# Shaping a nanobody against a Chondromyces DUF4237 protein

The target was a DUF4237 domain-containing protein from Chondromyces, possibly just one domain of it. The site combined strands (Met80, Thr116) with loops (Pro27, Leu82, Tyr83, Thr118) and a short helical stretch (Asp112, Gln113).

Target sequence: MIQLVASNTQSEGDWNSDMWGAVSLWPGDKVYCGRPGRGIYFTNAETIRNFATSPQDLWEALQVPSHAQHGYRMELEEYMVLYPVSVPAGRCRNNGDYGGGGGFQYMIKDVDQLLTPTGRVLNLGRGAHLEV

Starting nanobody: QVQLVESGGGLVQAGGSLRLSCAASGSTSSIIYMGWYRQAPGKERELVAAIWTDIPFTYYADSVKGRFTISRDNAKNTVYLQMNSLKPEDTAVYYCAAKLSGSSATYWGQGTQVTVSS

Predicted structure:
Amino acid sequence: MIQLVASNTQSEGDWNSDMWGAVSLWPGDKVYCGRPGRGIYFTNAETIRNFATSPQDLWEALQVPSHAQHGYRMELEEYMVLYPVSVPAGRCRNNGDYGGGGGFQYMIKDVDQLLTPTGRVLNLGRGAHLEV
Amino acid sequence: QVQLVESGGGLVQAGGSLRLSCAASGSTSSIIYMGWYRQAPGKERELVAAIWTDIPFTYYADSVKGRFTISRDNAKNTVYLQMNSLKPEDTAVYYCAAKLSGSSATYWGQGTQVTVSS
């Protein structure tokens, strides 16, 4: 059972009650993660278009806290899905401490098997000029 | 294990065409995907085009759509990249890549240089 970070349902401040649903990804679909330091959490183009007016806005929508010394990641790396797969995913809820939520998040553990980097890197410092 | 050998690169004037080939050998029955990547000096390696083994689906980067065509020879485990209307910005080393079922590894060819002069 996958839990902790995001949910498809709305809730105020109840981060740990969030449940992930299963979502299908298909060959050719694109997902994005912060860079450097690739993890297993990815987002989609819709979340970027809706929230990436600044690095802070995006990461708060995804409930990712800033690092005390390094701040928020400034770049996203684009990946393409290679194989049909069902993964845990959901919309992030407001945690109170990490921002208002609303971004969509996938958990993809077998990244090297399921995805390939496209080579496209998005610079979150471009704000309103960022194209997805 | 798979070995990939690219050929077909070279020097061409803008507006011209080249055809790249990537011959796969070894455990080729496990290949789920083959693709072409390119890397110009000082830039990130970029996925250009890809073709899947078991579904009728191809992928093209936006920068090459309408100009490049990926295809596969069913009998020879060979993938081709037909590059038309070439531009100086297409100048790069082009690498063939393959993914095998059940493996996290990407297999790469040695690369072939494509240079497009103005």

Numbering runs sequentially along each chain, without an antibody scheme. All structures were modeled, and every binding outcome is a prediction drawn from those models, not a measurement. Substitutions were always made in the nanobody, on the best design so far: the incumbent.

## 1. Tyr59Phe and Gly102Ile

Tyr59 in CDR2 lay against the target's Lys30 and Met80, while Gly102 in CDR3 grazed its Gln113. Placed in the incumbent, the pair seemed unfavorable to predicted binding. No reliable pose emerged. Either the missing hydroxyl or a branched side chain replacing flexible glycine could have been responsible.

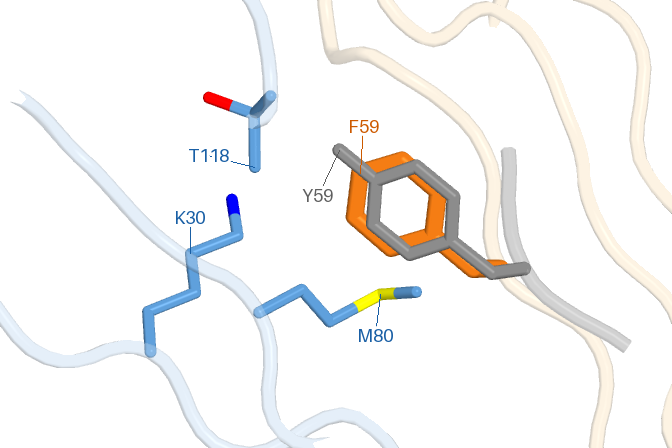
Tyr59Phe near target Lys30, Met80 and Thr118, with the old side chain gray, the new one orange and target residues blue. In every panel, a dashed line is a polar contact in that particular model; the discussion ignores those that don't recur across predictions.

## 2. Trp52Thr

Trp52 in CDR2 covered the target's Pro27, Met80 and Leu82, and hydrogen-bonded to the Leu82 backbone. With the incumbent as the baseline, Trp52Thr raised predicted affinity, and it was kept.

Threonine touched target Leu82 and Tyr83. Elsewhere, the nanobody's Ile32 gained a backbone hydrogen bond to Tyr83, its Tyr33 reached Thr116, and its Tyr37 bonded to the Pro117 backbone. The smaller side chain may have let these neighbors settle differently.

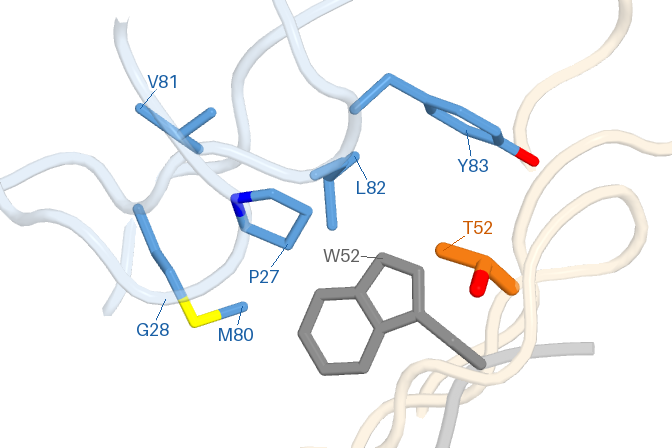
Trp52Thr with target Pro27, Met80, Leu82 and Tyr83.

## 3. Lys99Phe, Leu100Ile and Gly102Asn

In CDR3, Lys99 rested on target Leu82 and Thr116 and hydrogen-bonded to the Asp112 backbone, while Leu100 and Gly102 made backbone hydrogen bonds to Gln113. The predicted effect on affinity was strongly detrimental, and the model could not place the nanobody confidently. Phenylalanine cannot replace lysine's hydrogen-bonding amine, though the other substitutions may also have contributed.

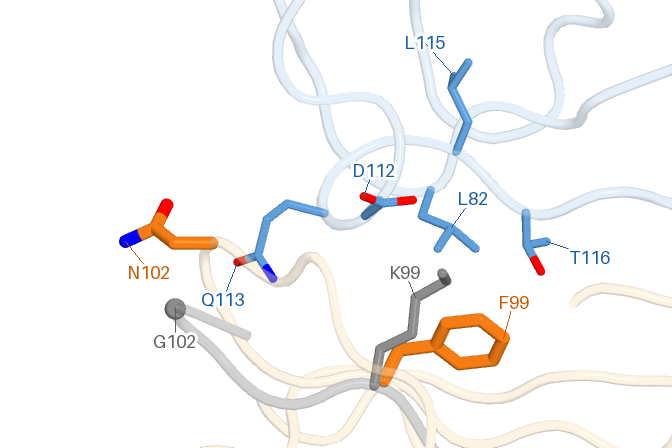
Lys99Phe and Gly102Asn laid onto the earlier pose, near target Leu82, Asp112, Gln113 and Thr116.

## 4. Phe57Ile, Tyr59Gly and Ser103Asn

Phe57 in CDR2 spanned target Pro27, Gly28 and Met80. Tyr59 also touched Met80, and Ser103 in CDR3 made a backbone hydrogen bond to Gln113. The model suggested that these substitutions left affinity far lower than before, with no dependable pose. Removing both rings probably stripped much of the cover from Met80.

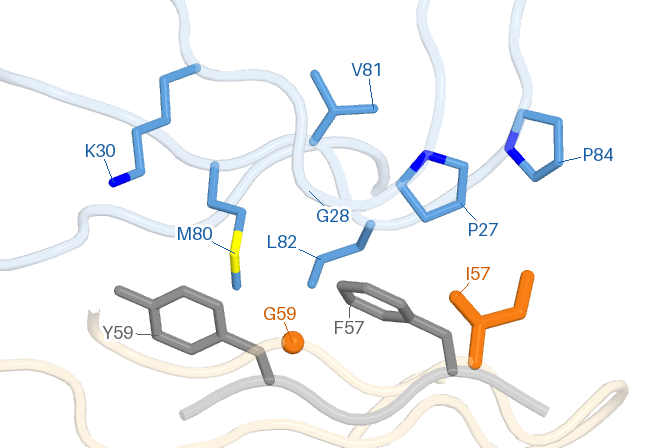
Phe57Ile and Tyr59Gly with target Pro27, Gly28, Lys30 and Met80.

## 5. Tyr59Glu, Ser101Asn and Ser103Gly

Tyr59 leaned on target Met80, Ser101 in CDR3 brushed Gln113, and Ser103 bonded to Gln113 through the backbone. In terms of predicted binding, this was a large step backward from the incumbent. The pose was uncertain. A charged glutamate is a poor partner for methionine, making it a plausible but untested cause.

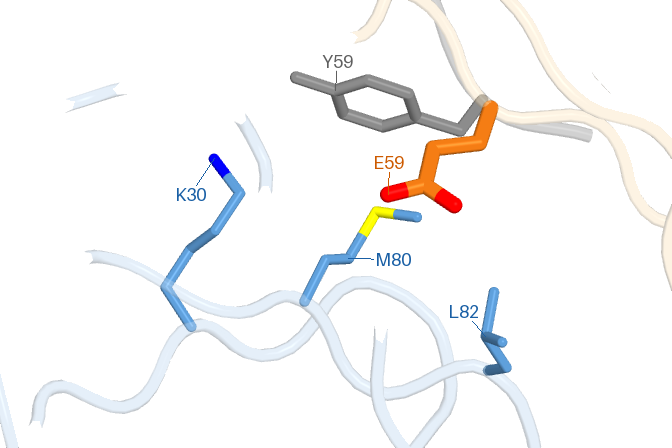
Tyr59Glu laid onto the earlier pose, beside target Lys30, Met80 and Leu82.

## 6. Ile32Trp and Tyr33Phe

In CDR1, Ile32 met target Tyr83 through packing and a backbone hydrogen bond, and Tyr33 lay across Leu82 and Thr116. Together, the substitutions appeared favorable to binding in the model, and this design became the incumbent.

Trp32 spread over target Leu82, Tyr83 and Gln113, Phe33 kept its predecessor's partners, and the nanobody's Ile55 reached Pro84. Broader nonpolar contact may have outweighed the loss of backbone hydrogen bonds to Tyr83 and Gln113. Neither substitution was tested alone.

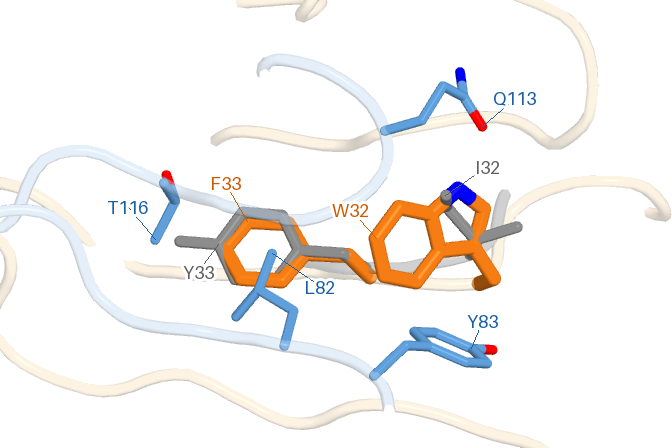
Ile32Trp and Tyr33Phe with target Leu82, Tyr83, Gln113 and Thr116.

## 7. Phe57Leu

Phe57 still covered target Pro27, Gly28 and Met80. Against the incumbent, Phe57Leu sharply lowered predicted affinity.

Leucine kept Pro27 and picked up Leu82, but lost Gly28 and Met80. The nanobody's Leu100 and Ser103 also lost their backbone hydrogen bonds to Gln113. A flat ring can lie close over glycine and proline, so shape probably mattered here beyond hydrophobicity.

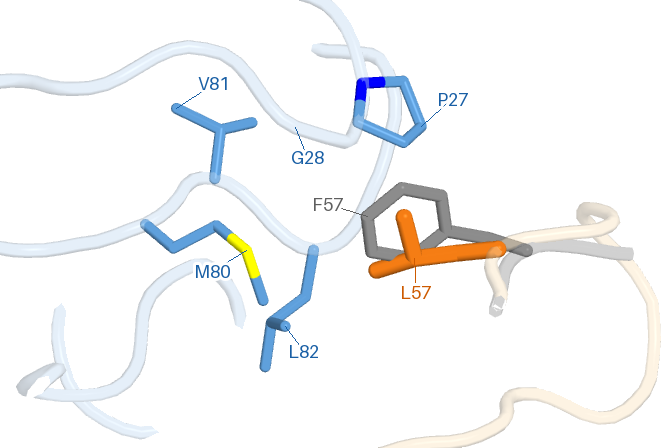
Phe57Leu with target Pro27, Gly28, Met80 and Leu82.

## 8. Phe33Tyr, Thr52Trp and Ala105Pro

Phe33 touched target Leu82 and Thr116, Thr52 now only skimmed Leu82, and Ala105 in CDR3 had no steady partner. Little effect on affinity was expected, and the incumbent stayed.

The pose shifted. Trp52 regained its original contacts and Pro105 met target Gln113, but Tyr33 lost Thr116 and Tyr37 lost its bond to Pro117. Gains and losses apparently balanced.

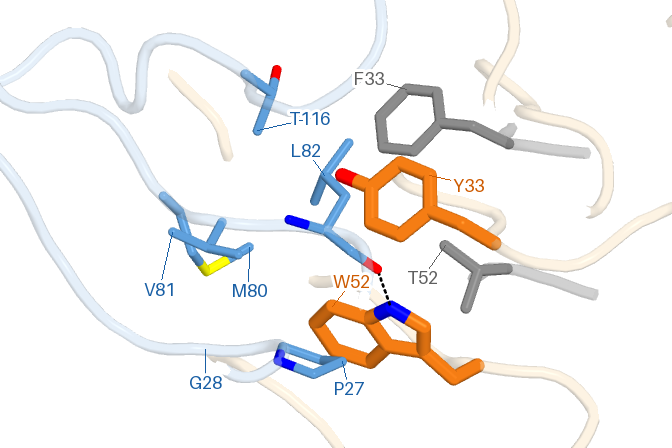
Thr52Trp and Phe33Tyr with target Pro27, Met80, Leu82 and Thr116.

## 9. Thr52Trp and Ser101Arg

Thr52 and Ser101 made only glancing contact with target Leu82 and Gln113, respectively. The model suggested that the pair left affinity about where it was, so neither was kept.

Arg101 found no steady partner. Trp52 again reached target Pro27, Met80 and Leu82, while the contacts from Phe33 to Thr116 and Tyr37 to Pro117 disappeared. Tryptophan seemed to trade one set of contacts for another, at no clear cost in this setting.

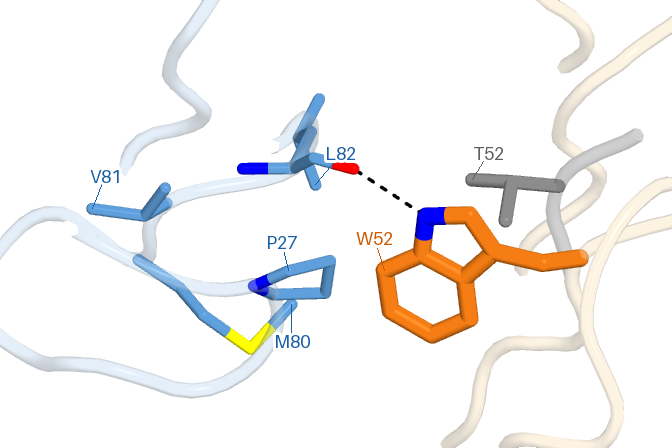
Thr52Trp with target Pro27, Met80, Val81 and Leu82.

## 10. Asp54Val, Gly102Ser and Ser103Gly

Asp54 in CDR2 grazed target Tyr83. Gly102 brushed Gln113, to which Ser103 made a backbone hydrogen bond. For predicted binding, the trio was an improvement over the incumbent, and all three were carried forward.

Val54 settled against Tyr83, Ser102 remained peripheral, and Gly103 preserved the backbone bond, though Trp32 lost touch with Gln113. Replacing a charge with a nonpolar group beside an aromatic ring is a plausible explanation, but it was not isolated.

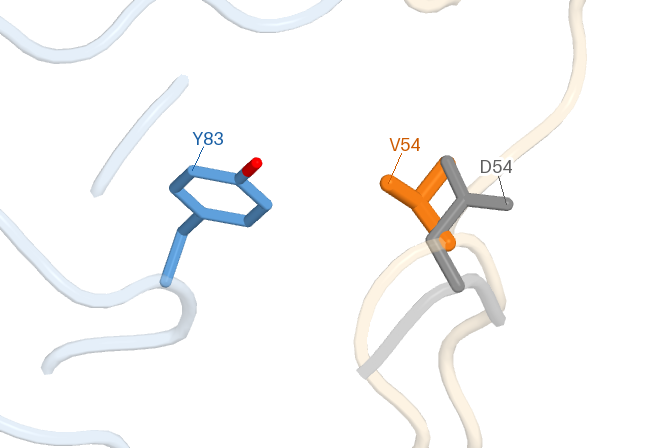
Asp54Val beside target Tyr83.

## 11. Phe33Pro, Ser102Tyr and Gly103Asp

Phe33 bridged target Leu82 and Thr116, Ser102 skimmed Gln113, and Gly103 held the backbone bond to it. In the incumbent, this combination seemed highly unfavorable to modeled binding. No convincing pose was found. Proline removes both the aromatic ring and a backbone hydrogen-bond donor, although the CDR3 substitutions could share the blame.

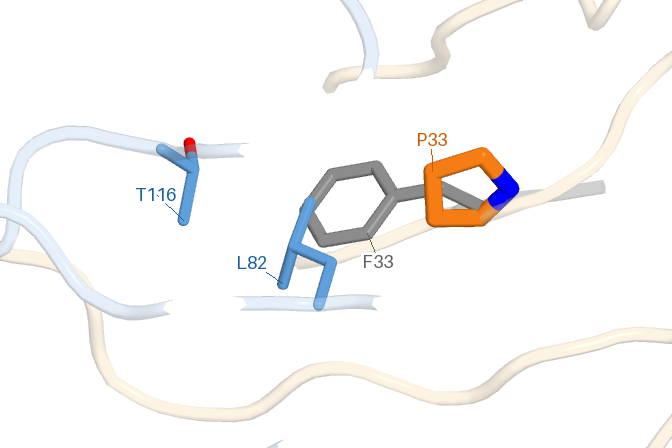
Phe33Pro laid onto the earlier pose, with target Leu82 and Thr116.

## 12. Ser101Ala

Ser101 now rested against Met1 at the target's N-terminus. Ser101Ala kept predicted affinity roughly at baseline and was not adopted. Alanine touched target Ile2 and made a backbone hydrogen bond to Gln113, while the nanobody's Trp32 reached Leu4. These extra contacts brought no evident benefit, and the serine hydroxyl appeared dispensable.

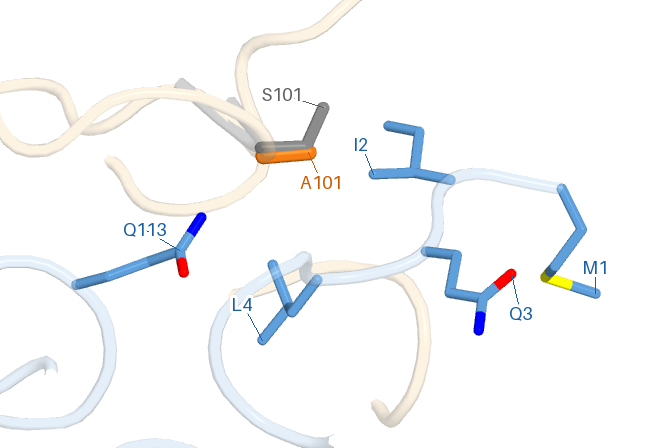
Ser101Ala with target Met1, Ile2, Leu4 and Gln113.

## 13. Leu100Met, Ser101Ala and Ser102Gln

Leu100 and Ser102 lightly touched target Gln113, and Ser101 contacted Met1. No real effect on affinity was expected, and the incumbent remained. Met100 stayed marginal, Ala101 made a backbone bond to Gln113, and Gln102 bonded to the target's Gln3 backbone. This edge of the interface seemed tolerant, perhaps because it was exposed to solvent.

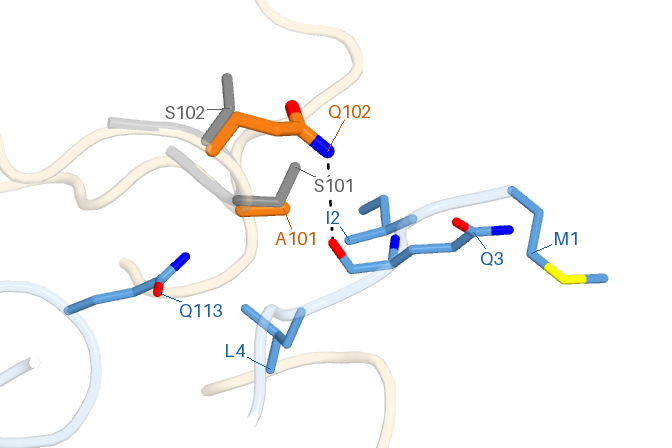
Ser101Ala and Ser102Gln with target Met1, Ile2, Gln3 and Gln113.

## 14. Phe33Met, Tyr59Ile and Lys99Tyr

Phe33 lay on target Leu82 and Thr116, and Tyr59 on Met80. Lys99 touched Leu82 and hydrogen-bonded to the backbones of Asp112 and Leu115. The model put affinity far below its previous level and offered no trustworthy pose. Three established contact residues changed at once, so their separate costs were unknown.

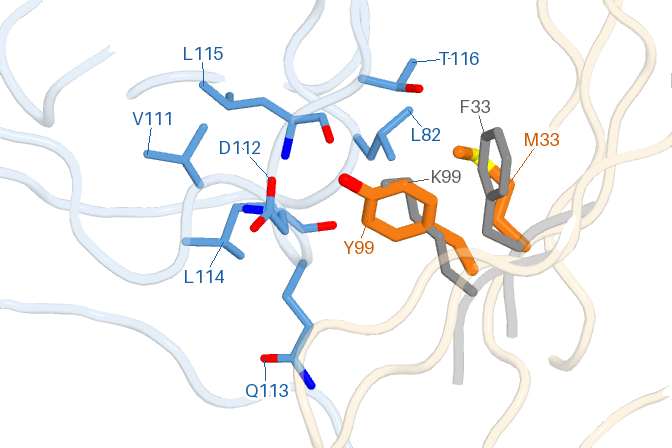
Lys99Tyr and Phe33Met laid onto the earlier pose, with target Leu82, Asp112, Leu115 and Thr116.

## 15. Phe33Asn

Phe33, the ring over target Leu82 and Thr116, was substituted alone. In terms of predicted binding, Phe33Asn was a major step backward, leaving the pose unresolved. Small, polar asparagine probably could not cover Leu82 as phenylalanine and tyrosine had.

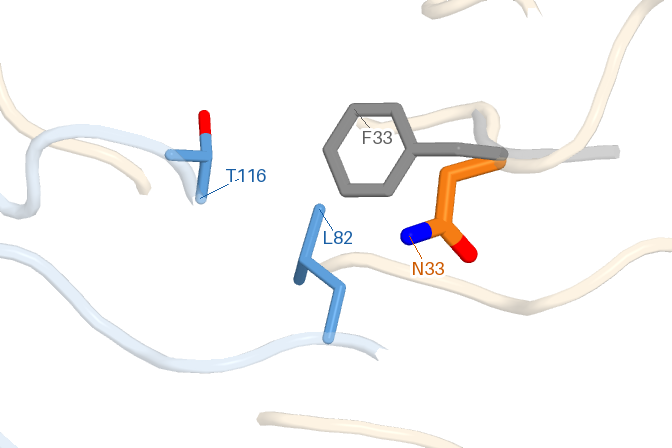
Phe33Asn laid onto the earlier pose, with target Leu82 and Thr116.

## What this target wants

Design 10 was the best overall, with a confidently modeled interface and far better predicted binding than the start. It carried Ile32Trp, Tyr33Phe, Trp52Thr, Asp54Val, Gly102Ser and Ser103Gly.

Final nanobody: QVQLVESGGGLVQAGGSLRLSCAASGSTSSIWFMGWYRQAPGKERELVAAITTVIPFTYYADSVKGRFTISRDNAKNTVYLQMNSLKPEDTAVYYCAAKLSSGSATYWGQGTQVTVSS

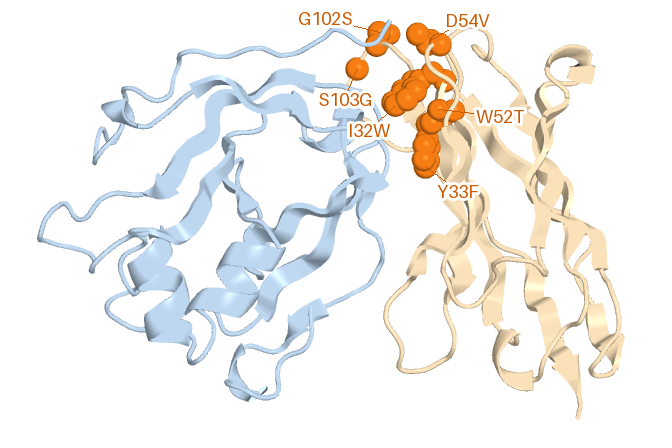
The final complex, with the target pale blue, the nanobody pale orange and side chains that differ from the start as orange spheres.

The predictions favored aromatic rings at nanobody position 33, over target Leu82 and Thr116, and position 57, over Pro27, Gly28 and Met80. Single substitutions gave these the firmest support. Tyr59 against Met80 and Lys99, with its amine bonding to the target backbone, also looked worth keeping: every design that replaced either fared worse, though always alongside other substitutions.

Around target Tyr83, the favored designs offered nonpolar surface from Trp32, Val54 and Ile55. Threonine helped at position 52 initially, but tryptophan was tolerated in later combinations. Positions 100 to 102 accepted several substitutions without gain, and serine or glycine at 103 supported the backbone bond to Gln113.

The framework contacts were never varied, but the final model relied on Tyr37 bonding to target Thr116 and Pro117, Leu47 pairing backbones with Thr118, and Glu44 forming a salt bridge with Arg35. Above all, the predictions argued against giving up the rings at 33 and 57, even for a hydrophobic leucine at the latter.